# Editing a minibinder against a DUF2262 domain-containing protein

The target is a DUF2262 domain-containing protein from Actinomycetes.

Target sequence: MNYEFHDFETLVEIPGEWQVRLILSDDLDAAYVPLSPEMTARIAEALEEAPEWLAVARERIREEFPDGEVPELTSVCVLSEPLERWRFGVSFWLAEDREHGRGLQFAATETEGYTVVEYGGAEVAFY

Starting binder: RPASYRRRDRGTTEVNRARSEAREKAYRLLRRADKRGLDEDDAEALFDAVEIIADTDPDAYERAMDVLEDYAAEDPEIGRVYEERVRR

This is the structural model for those sequences.
């Protein structure tokens, strides 16, 4: 998959989701050069595995809002280069808090899958 | 995911997307200010973003105005942007 970013953003397709933005963090040195094949492959893998981390993220949000509507995924933010413990953020729009939404950071490894390492308002997804 | 959900959320998503993009841009620029510094184009972008979200995220607006004021004091190019946008 080839990604064409404008101002560190591009739209991507995730089945069952609407207008999801893929974002490269401003703090990421790799964002200022063409993406390596390795980084592109890790991003594609994360997007393909979205059902796994979406389930985790939405369950975490449900702990705070047990009677809420299903949160809507709005963005996926690449936070690190693809080393041993890769980090990315995900942000959500919610009817229950339209102003702040919710955001999570995941850490991912080849062996441990997706672990939530931060939770908060949508801004958490980006740093 | 009922059909009414998709039709209604498409309209809601377009409005929320524009506001979400502005809020996201503001927070990213505030982090850039903290880590790397802002240039004149960044300052204009930060003004643009927080004007969109001023009534829905006043904390972000206040933080942005503080940051821009500090930069305006030390950077003549940002100073001119600040004077134009604040004083009109």
């Amino acid at each position: 998959m080839n990604y064409e970013f404008h101002d560190f953003e591009t739209l991507v397709e995730i089945p069952g989701e609407w207008q999801v933005r893929l974002i490269l963090s401003d703090d990421l040195d790799a964002a200022y050069v063409p993406l390596s094949p390795e980084m592109t492959a890790r991003i594609a893998e994360a997007l393909e595995e979205a059902p796994e981390w979406l389930a985790v993220a939405r369950e975490r949000i449900r702990e705070e809002f047990p009677d809420g509507e299903v949160p809507e995924l709005t963005s996926v933010c690449v936070l690190s280069e693809p080393l041993e413990r890769w980090r990315f953020g995900v942000s959500f729009w919610l009817a229950e808090d339209r102003e702040h939404g919710r955001g999570l950071q995941f850490a991912a490894t080849e062996t441990e899958g997706y672990t939530v390492v931060e939770y908060g308002g949508a801004e958490v997804a980006f740093y | 995911r009922p059909a009414s959900y998709r039709r209604r959320d498409r309209g809601t998503t377009e409005v929320n997307r524009a506001r979400s993009e502005a809020r996201e841009k503001a927070y990213r620029l505030l982090r850039r200010a903290d880590k790397r510094g802002l240039d004149e184009d960044d300052a204009e972008a930060l003004f643009d973003a927080v004007e969109i979200i001023a009534d829905t995220d006043p904390d972000a607006y206040e933080r942005a105005m503080d940051v821009l004021e500090d930069y305006a004091a030390e950077d003549p190019e940002i100073g001119r942007v600040y004077e134009e946008r604040v004083r009109r």

All structures and binding outcomes here are predicted by computation; none is measured in a laboratory.

## Round 1: Lys35 to Pro

Binder Lys35, in helix 2, grazes target Asp27. Is the Pro variant predicted to bind better than, worse than or the same as the starting design, our incumbent?

Prediction: Worse. The variant cannot be placed reliably on the target. Proline lacks a backbone NH and probably disrupts the helix.

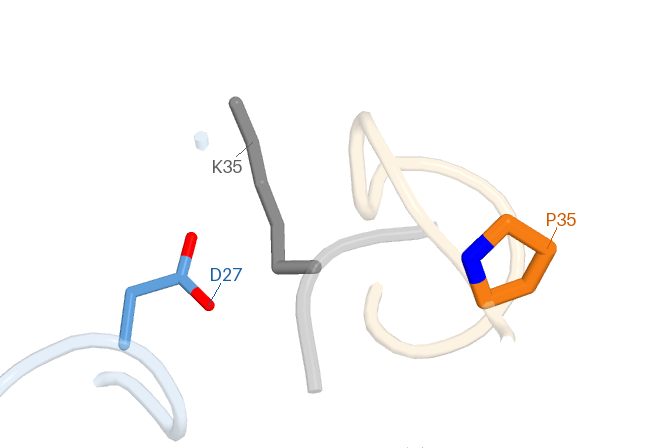
Lys35 to Pro, overlaid on the earlier pose near target Asp27, with the old side chain gray, the new orange and the target blue. Dashes in these pictures mark polar contacts in a single prediction; the description keeps to bonds found in a majority of the models.

## Round 2: Arg1 to Tyr, Arg10 to Phe

Neither binder Arg1, at the chain's tip, nor Arg10, in helix 1, steadily touches the target. Do these aromatics raise predicted binding?

Prediction: They don't; binding is about flat, and the incumbent stays. Tyr1 brushes target Glu17 and Phe10 finds no partner, so the rings probably bury little surface. Target Arg21 switches its salt bridge from binder Glu24 to Glu21.

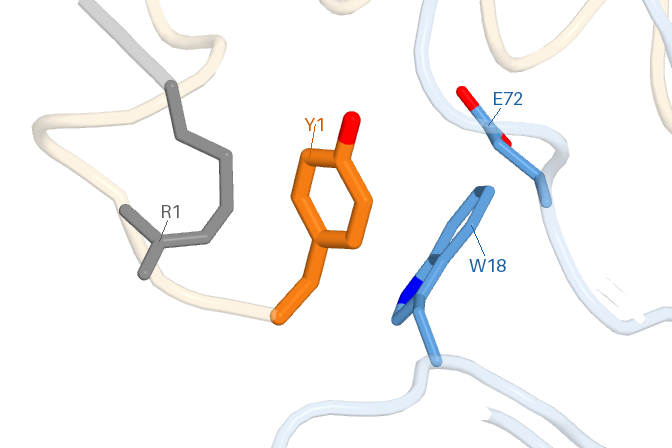
Arg1 to Tyr, with target Trp18 and Glu72.

## Round 3: Arg28 to His

Binder Arg28, in helix 2, forms a salt bridge with target Glu9, hydrogen-bonds to the Asp7 backbone and rests against Ile23. Is His good or bad for predicted binding?

Prediction: Bad. No dependable bound arrangement emerges. Histidine, shorter and mostly neutral, likely supplies neither the reach nor the charge this acidic patch favors.

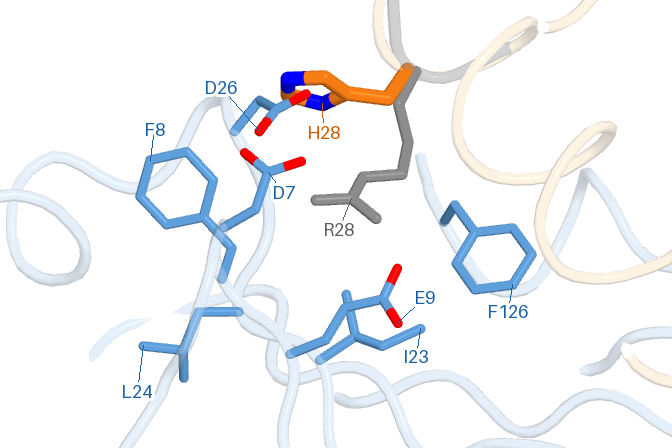
Arg28 to His, overlaid on the earlier pose, with target residues including Asp7, Glu9 and Ile23.

## Round 4: Thr12 to Phe, Glu21 to Asp

Binder loop residue Thr12 lies against target Trp93, and binder Glu21, in helix 2, against target Arg21. Is predicted binding gained or reduced with these edits?

Prediction: Gained, and both carry forward. Phe12 contacts target Trp18, Glu72 and Trp93, while Asp21 adds a salt bridge to target Arg21. Binder Arg17 now meets target Gln19, and binder Glu24 hydrogen-bonds to target Thr74 and Ser75. Aromatic packing and charge pairing may both help; neither edit is tested alone.

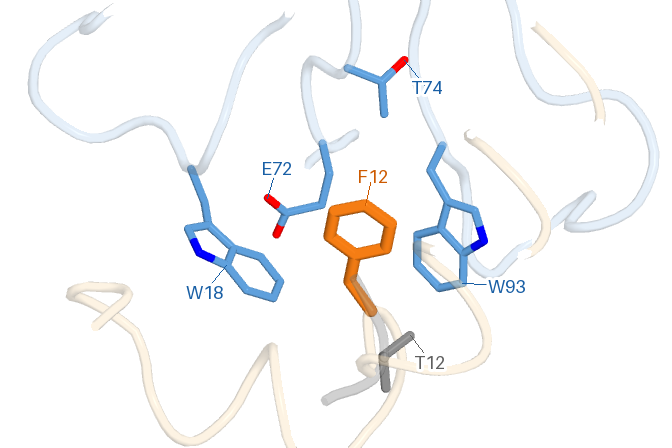
Thr12 to Phe, with target Trp18, Glu72, Thr74 and Trp93.

## Round 5: Gly11 to Val

Binder Gly11 ends helix 1 and just reaches target Trp93. Is predicted binding with Val better, worse or the same as the incumbent's?

Prediction: Worse. Val11 holds no lasting contact, and gains elsewhere, including a salt bridge from binder Arg23 to target Glu123, do not explain the decline. Glycine may permit a backbone turn that larger residues strain.

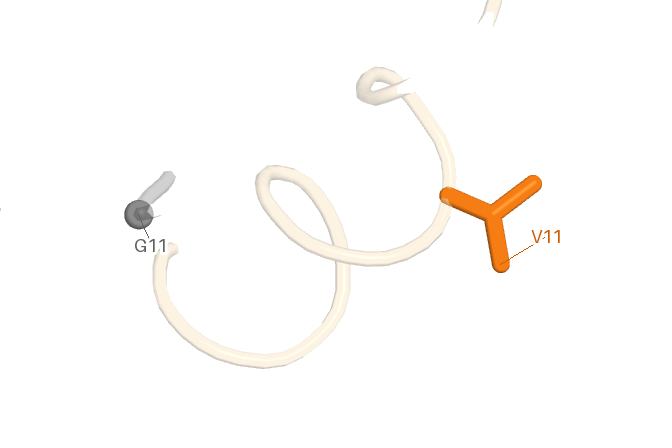
Gly11 to Val, with no target residue close enough to draw.

## Round 6: Arg8 to Met, Gly11 to Lys

In binder helix 1, Arg8 has no regular target partner and Gly11 skims target Trp93. Can you say whether this pair raises predicted binding?

Prediction: It doesn't; it lowers it. Neither new residue engages the target. Binder Arg17 gains a salt bridge to target Glu72, but binder Tyr27 leaves target Glu123, and binder Arg28 and Arg36 lose hydrogen bonds to the target backbone. Losing glycine could suffice, as in round 5.

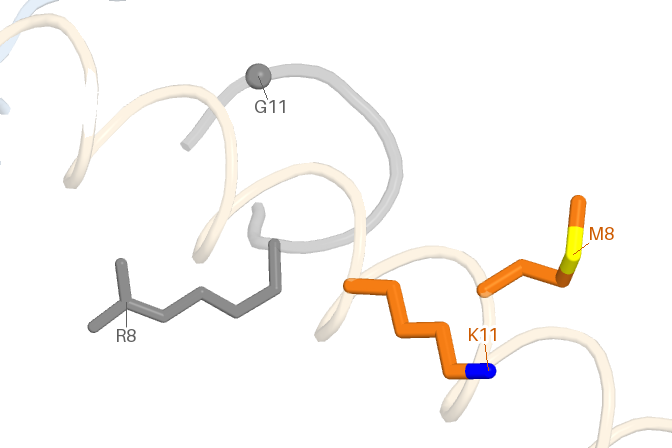
Arg8 to Met and Gly11 to Lys, with no target residue close enough to draw.

## Round 7: Arg17 to Val, Lys25 to Arg

In helix 2, binder Arg17 lies along target Trp18 and Gln19 and hydrogen-bonds to their backbone, although it sits near the like-charged target Arg21. Binder Lys25 pairs with target Asp7 and Glu9. Good or bad for predicted binding?

Prediction: Very bad. The binder's placement becomes uncertain. Valine's side chain cannot hydrogen-bond, which plausibly costs more than the charge-preserving edit at 25, though the effects are not separated.

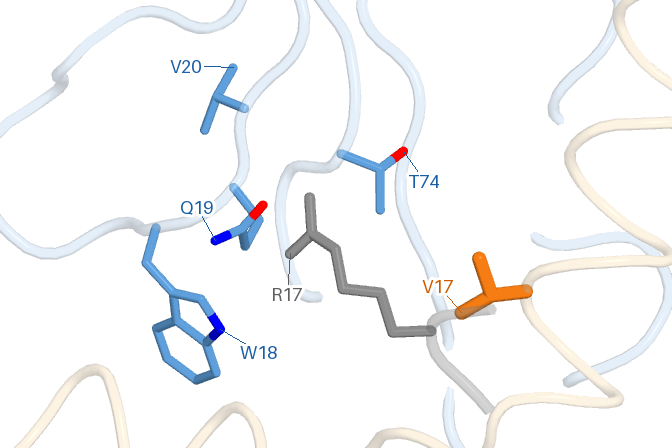
Arg17 to Val, with target Trp18, Gln19, Val20 and Thr74.

## Round 8: Arg8 to Leu, Glu14 to Val

Binder Arg8 lacks a steady contact, while Glu14, early in helix 2, leans on target Trp18. Is predicted binding gained or reduced?

Prediction: Reduced. Leu8 finds no partner, and Val14 still meets target Trp18. Elsewhere, binder Arg36 loses its links to target Asp27 and Asp29, and binder Tyr27 leaves target Glu123. Valine suits helices less well than glutamate and may unsettle this one, but Leu8 could contribute.

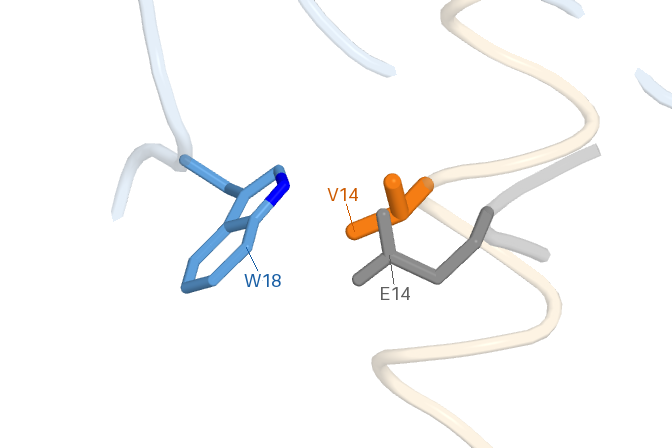
Glu14 to Val, with target Trp18.

## Round 9: Gly11 to Ile, Tyr27 to Gln

Binder Gly11 grazes target Trp93, and binder Tyr27, in helix 2, rests on target Glu123. Is this variant expected to bind better, worse or the same?

Prediction: Worse. The modelled complex is too uncertain to assign contacts. The result fits a preference for glycine at 11, and removing the ring at 27 may add a cost.

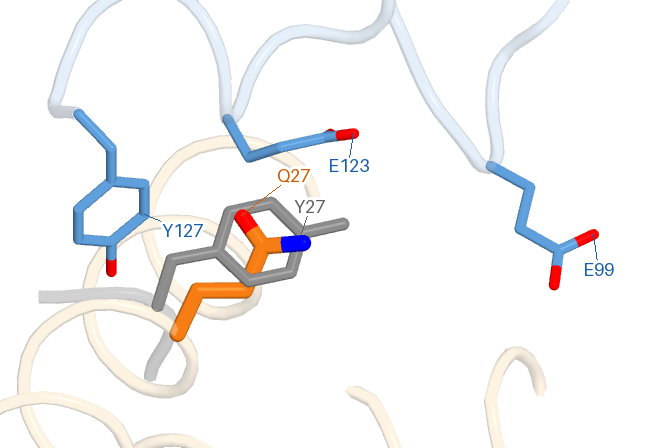
Tyr27 to Gln, with target Glu99, Glu123 and Tyr127.

## Round 10: Asn16 to Asp, Ser20 to Ala

In helix 2, binder Asn16 sits against target Trp93, while binder Ser20 lightly touches target Thr74 and Trp93. Do the edits raise predicted binding?

Prediction: They do, and both join the incumbent. Local contacts are unchanged and offer no explanation. Elsewhere, binder Arg10 pairs with target Glu72, and binder Arg31 and Asp57 meet target Asp27 and Glu99, respectively. Alanine may steady the helix, and aspartate may suit nearby target Arg98.

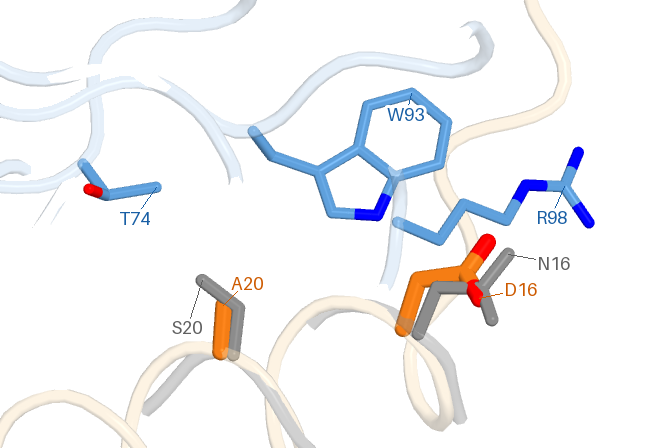
Asn16 to Asp and Ser20 to Ala, with target Thr74, Trp93 and Arg98.

## Round 11: Asp57 to Ser

Binder loop residue Asp57 lies against target Glu99, which is also negative. Is Ser good or bad for predicted binding?

Prediction: Very good, and Ser57 carries forward. It hydrogen-bonds to the backbone of target Glu99, and binder Asp59 adds a backbone hydrogen bond with that residue. Replacing repulsion with hydrogen bonding likely outweighs the contacts lost by binder Tyr5 and Arg7.

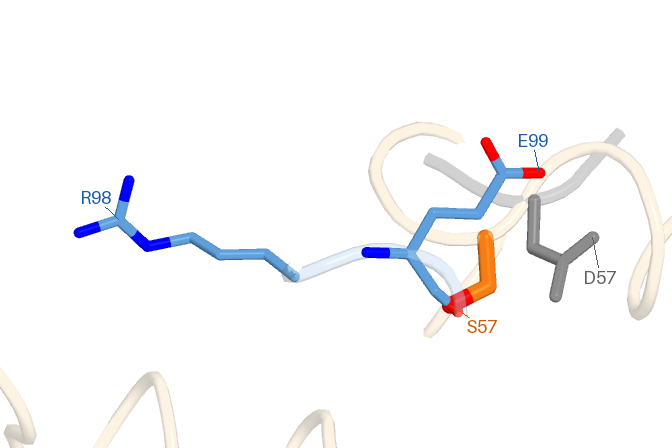
Asp57 to Ser, with target Arg98 and Glu99.

## Round 12: Glu14 to Leu, Arg63 to His

Binder Glu14 touches target Trp18, and binder Arg63, in helix 4, forms a salt bridge with target Glu123. Is predicted binding gained or reduced?

Prediction: Reduced. Leu14 keeps the tryptophan contact, but His63 has no steady partner. The missing salt bridge is a likely cause, though Leu14 may share responsibility.

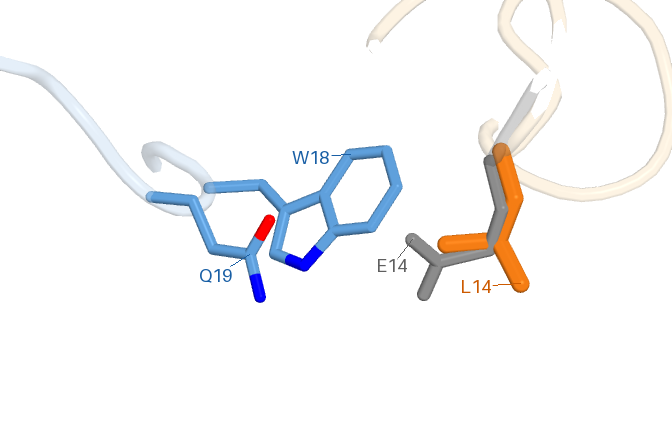
Glu14 to Leu, with target Trp18 and Gln19.

## Round 13: Phe12 to Asp, Glu24 to Asp

Binder Phe12 nestles against target Trp18, Glu72 and Trp93. Binder Glu24, in helix 2, hydrogen-bonds to target Thr74, Ser75 and Ser91 and touches Phe126. Is predicted binding better, worse or the same with two aspartates?

Prediction: Far worse. Asp12 retains none of the ring's contacts. The shorter Asp24 loses target Ser75 but keeps its other partners, and binder Arg23 releases target Glu99. Lost aromatic packing and a thinner hydrogen-bond network may both contribute.

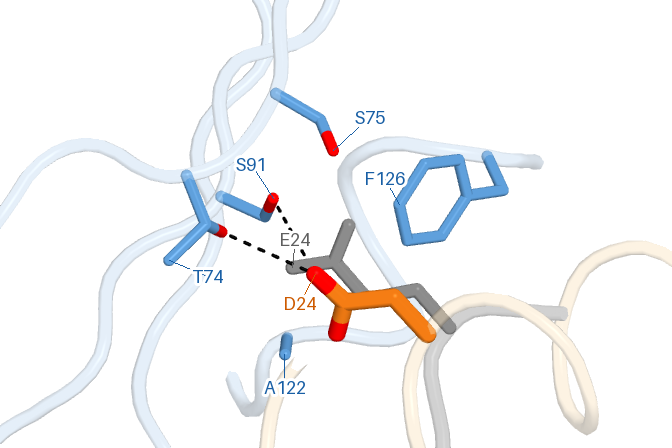
Glu24 to Asp, with target Thr74, Ser75, Ser91, Ala122 and Phe126.

## Round 14: Asp16 to Glu

Binder Asp16 rests against target Trp93. Can you say whether a longer acid raises predicted binding?

Prediction: It doesn't; binding is about level, so Asp16 stays. Glu16 keeps the packing and adds a hydrogen bond to target Trp93 and a salt bridge to target Arg98. The cost of ordering and desolvating a flexible side chain may cancel these gains.

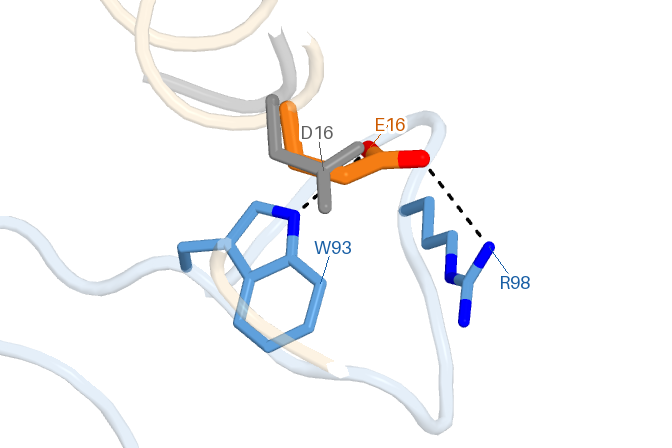
Asp16 to Glu, with target Trp93 and Arg98.

## Round 15: Arg23 to Tyr, Ser57 to Asn

Binder Arg23, in helix 2, hydrogen-bonds to the target backbone at Arg98 and Glu99 and lies along Glu99 and His100. Binder Ser57 also bonds to the Glu99 backbone. Good or bad for predicted binding?

Prediction: Bad. Tyr23 keeps target His100 and hydrogen-bonds to target Glu123, but gives up the backbone bonds. Asn57 retains its bond and presses on target Glu99, while binder Pro58 and Asp59 lose contacts there. Either edit could loosen the hold on this target loop.

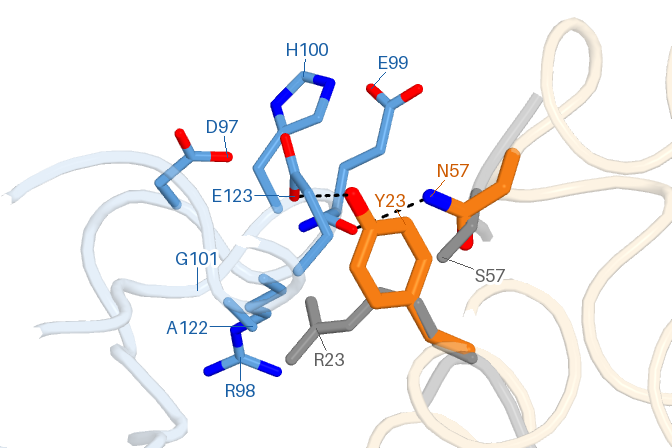
Arg23 to Tyr and Ser57 to Asn, with target residues including Arg98, Glu99, His100 and Glu123.

## Round 16: Glu14 to Gly, Tyr27 to Trp

Binder Glu14 meets target Trp18, and binder Tyr27 covers target Ala122 and Glu123. Is predicted binding gained or reduced?

Prediction: Greatly reduced. Gly14 loses its contact, and Trp27 trades target Ala122 for Tyr127 while keeping Glu123. Binder Arg23, Asp59 and Arg63 lose interactions with target His100, Glu99 and Glu123, respectively. Glycine may fray the helix, and the larger ring may displace its neighbors.

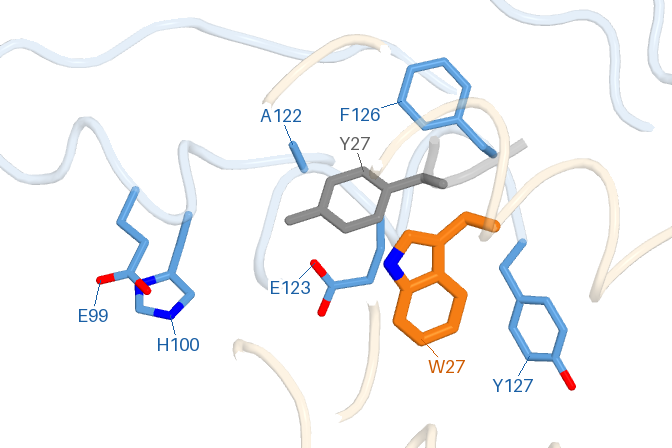
Tyr27 to Trp, with target residues including Ala122, Glu123 and Tyr127.

## Round 17: Arg23 to Leu, Glu24 to Leu

Binder Arg23 hydrogen-bonds to the target backbone at Arg98 and Glu99, and binder Glu24 to target Thr74, Ser75 and Ser91. Is predicted binding better, worse or the same with leucines?

Prediction: Worse, so the incumbent stays. Leu23 touches target His100, and Leu24 touches target Ser91 and Phe126. Nonpolar packing probably cannot repay the lost hydrogen bonds.

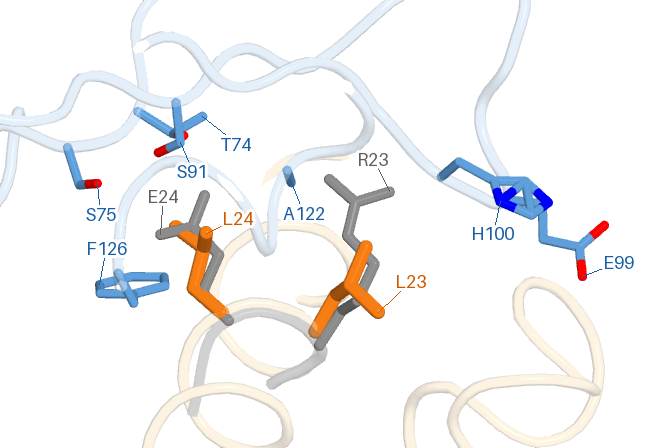
Arg23 to Leu and Glu24 to Leu, with target residues including Ser91, His100 and Phe126.

## What this target wants from a binder

The best design is the round 11 variant, carrying Thr12 to Phe, Asn16 to Asp, Ser20 to Ala, Glu21 to Asp and Asp57 to Ser. It is predicted to bind far better than the start, with a confidently modelled interface.

Final binder: RPASYRRRDRGFTEVDRARADAREKAYRLLRRADKRGLDEDDAEALFDAVEIIADTSPDAYERAMDVLEDYAAEDPEIGRVYEERVRR

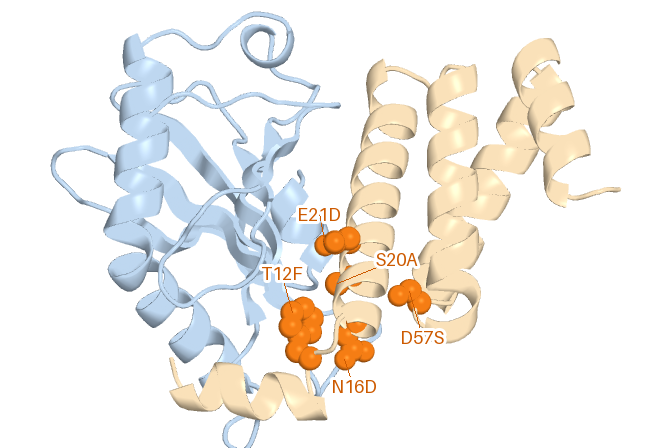
The final complex, with the target pale blue, the binder pale orange and side chains differing from the start as orange spheres.

The predictions favor an interface carried by binder helix 2. Its positive Lys25, Arg28 and Arg32 pair with target Asp7, Glu9 and Asp26, and its Asp21 with target Arg21. Long arginines at binder positions 17, 23, 28, 31 and 36 hydrogen-bond to the target backbone, while binder Glu24 reaches target Thr74, Ser75 and Ser91.

Around this polar network, they favor binder Phe12 against target Trp18 and Trp93, either acid at binder position 16, and binder Tyr27 and Arg63 at target Glu123. The clearest single-edit gain comes from a small, neutral hydrogen-bonding residue, binder Ser57, beside target Glu99.

They disfavor aspartate at binder position 57, proline at 35, histidine at 28 and replacing Gly11. Paired edits also suggest keeping binder Glu14 and avoiding hydrophobic residues at 17, 23 and 24, where long polar side chains appear to suit this target better.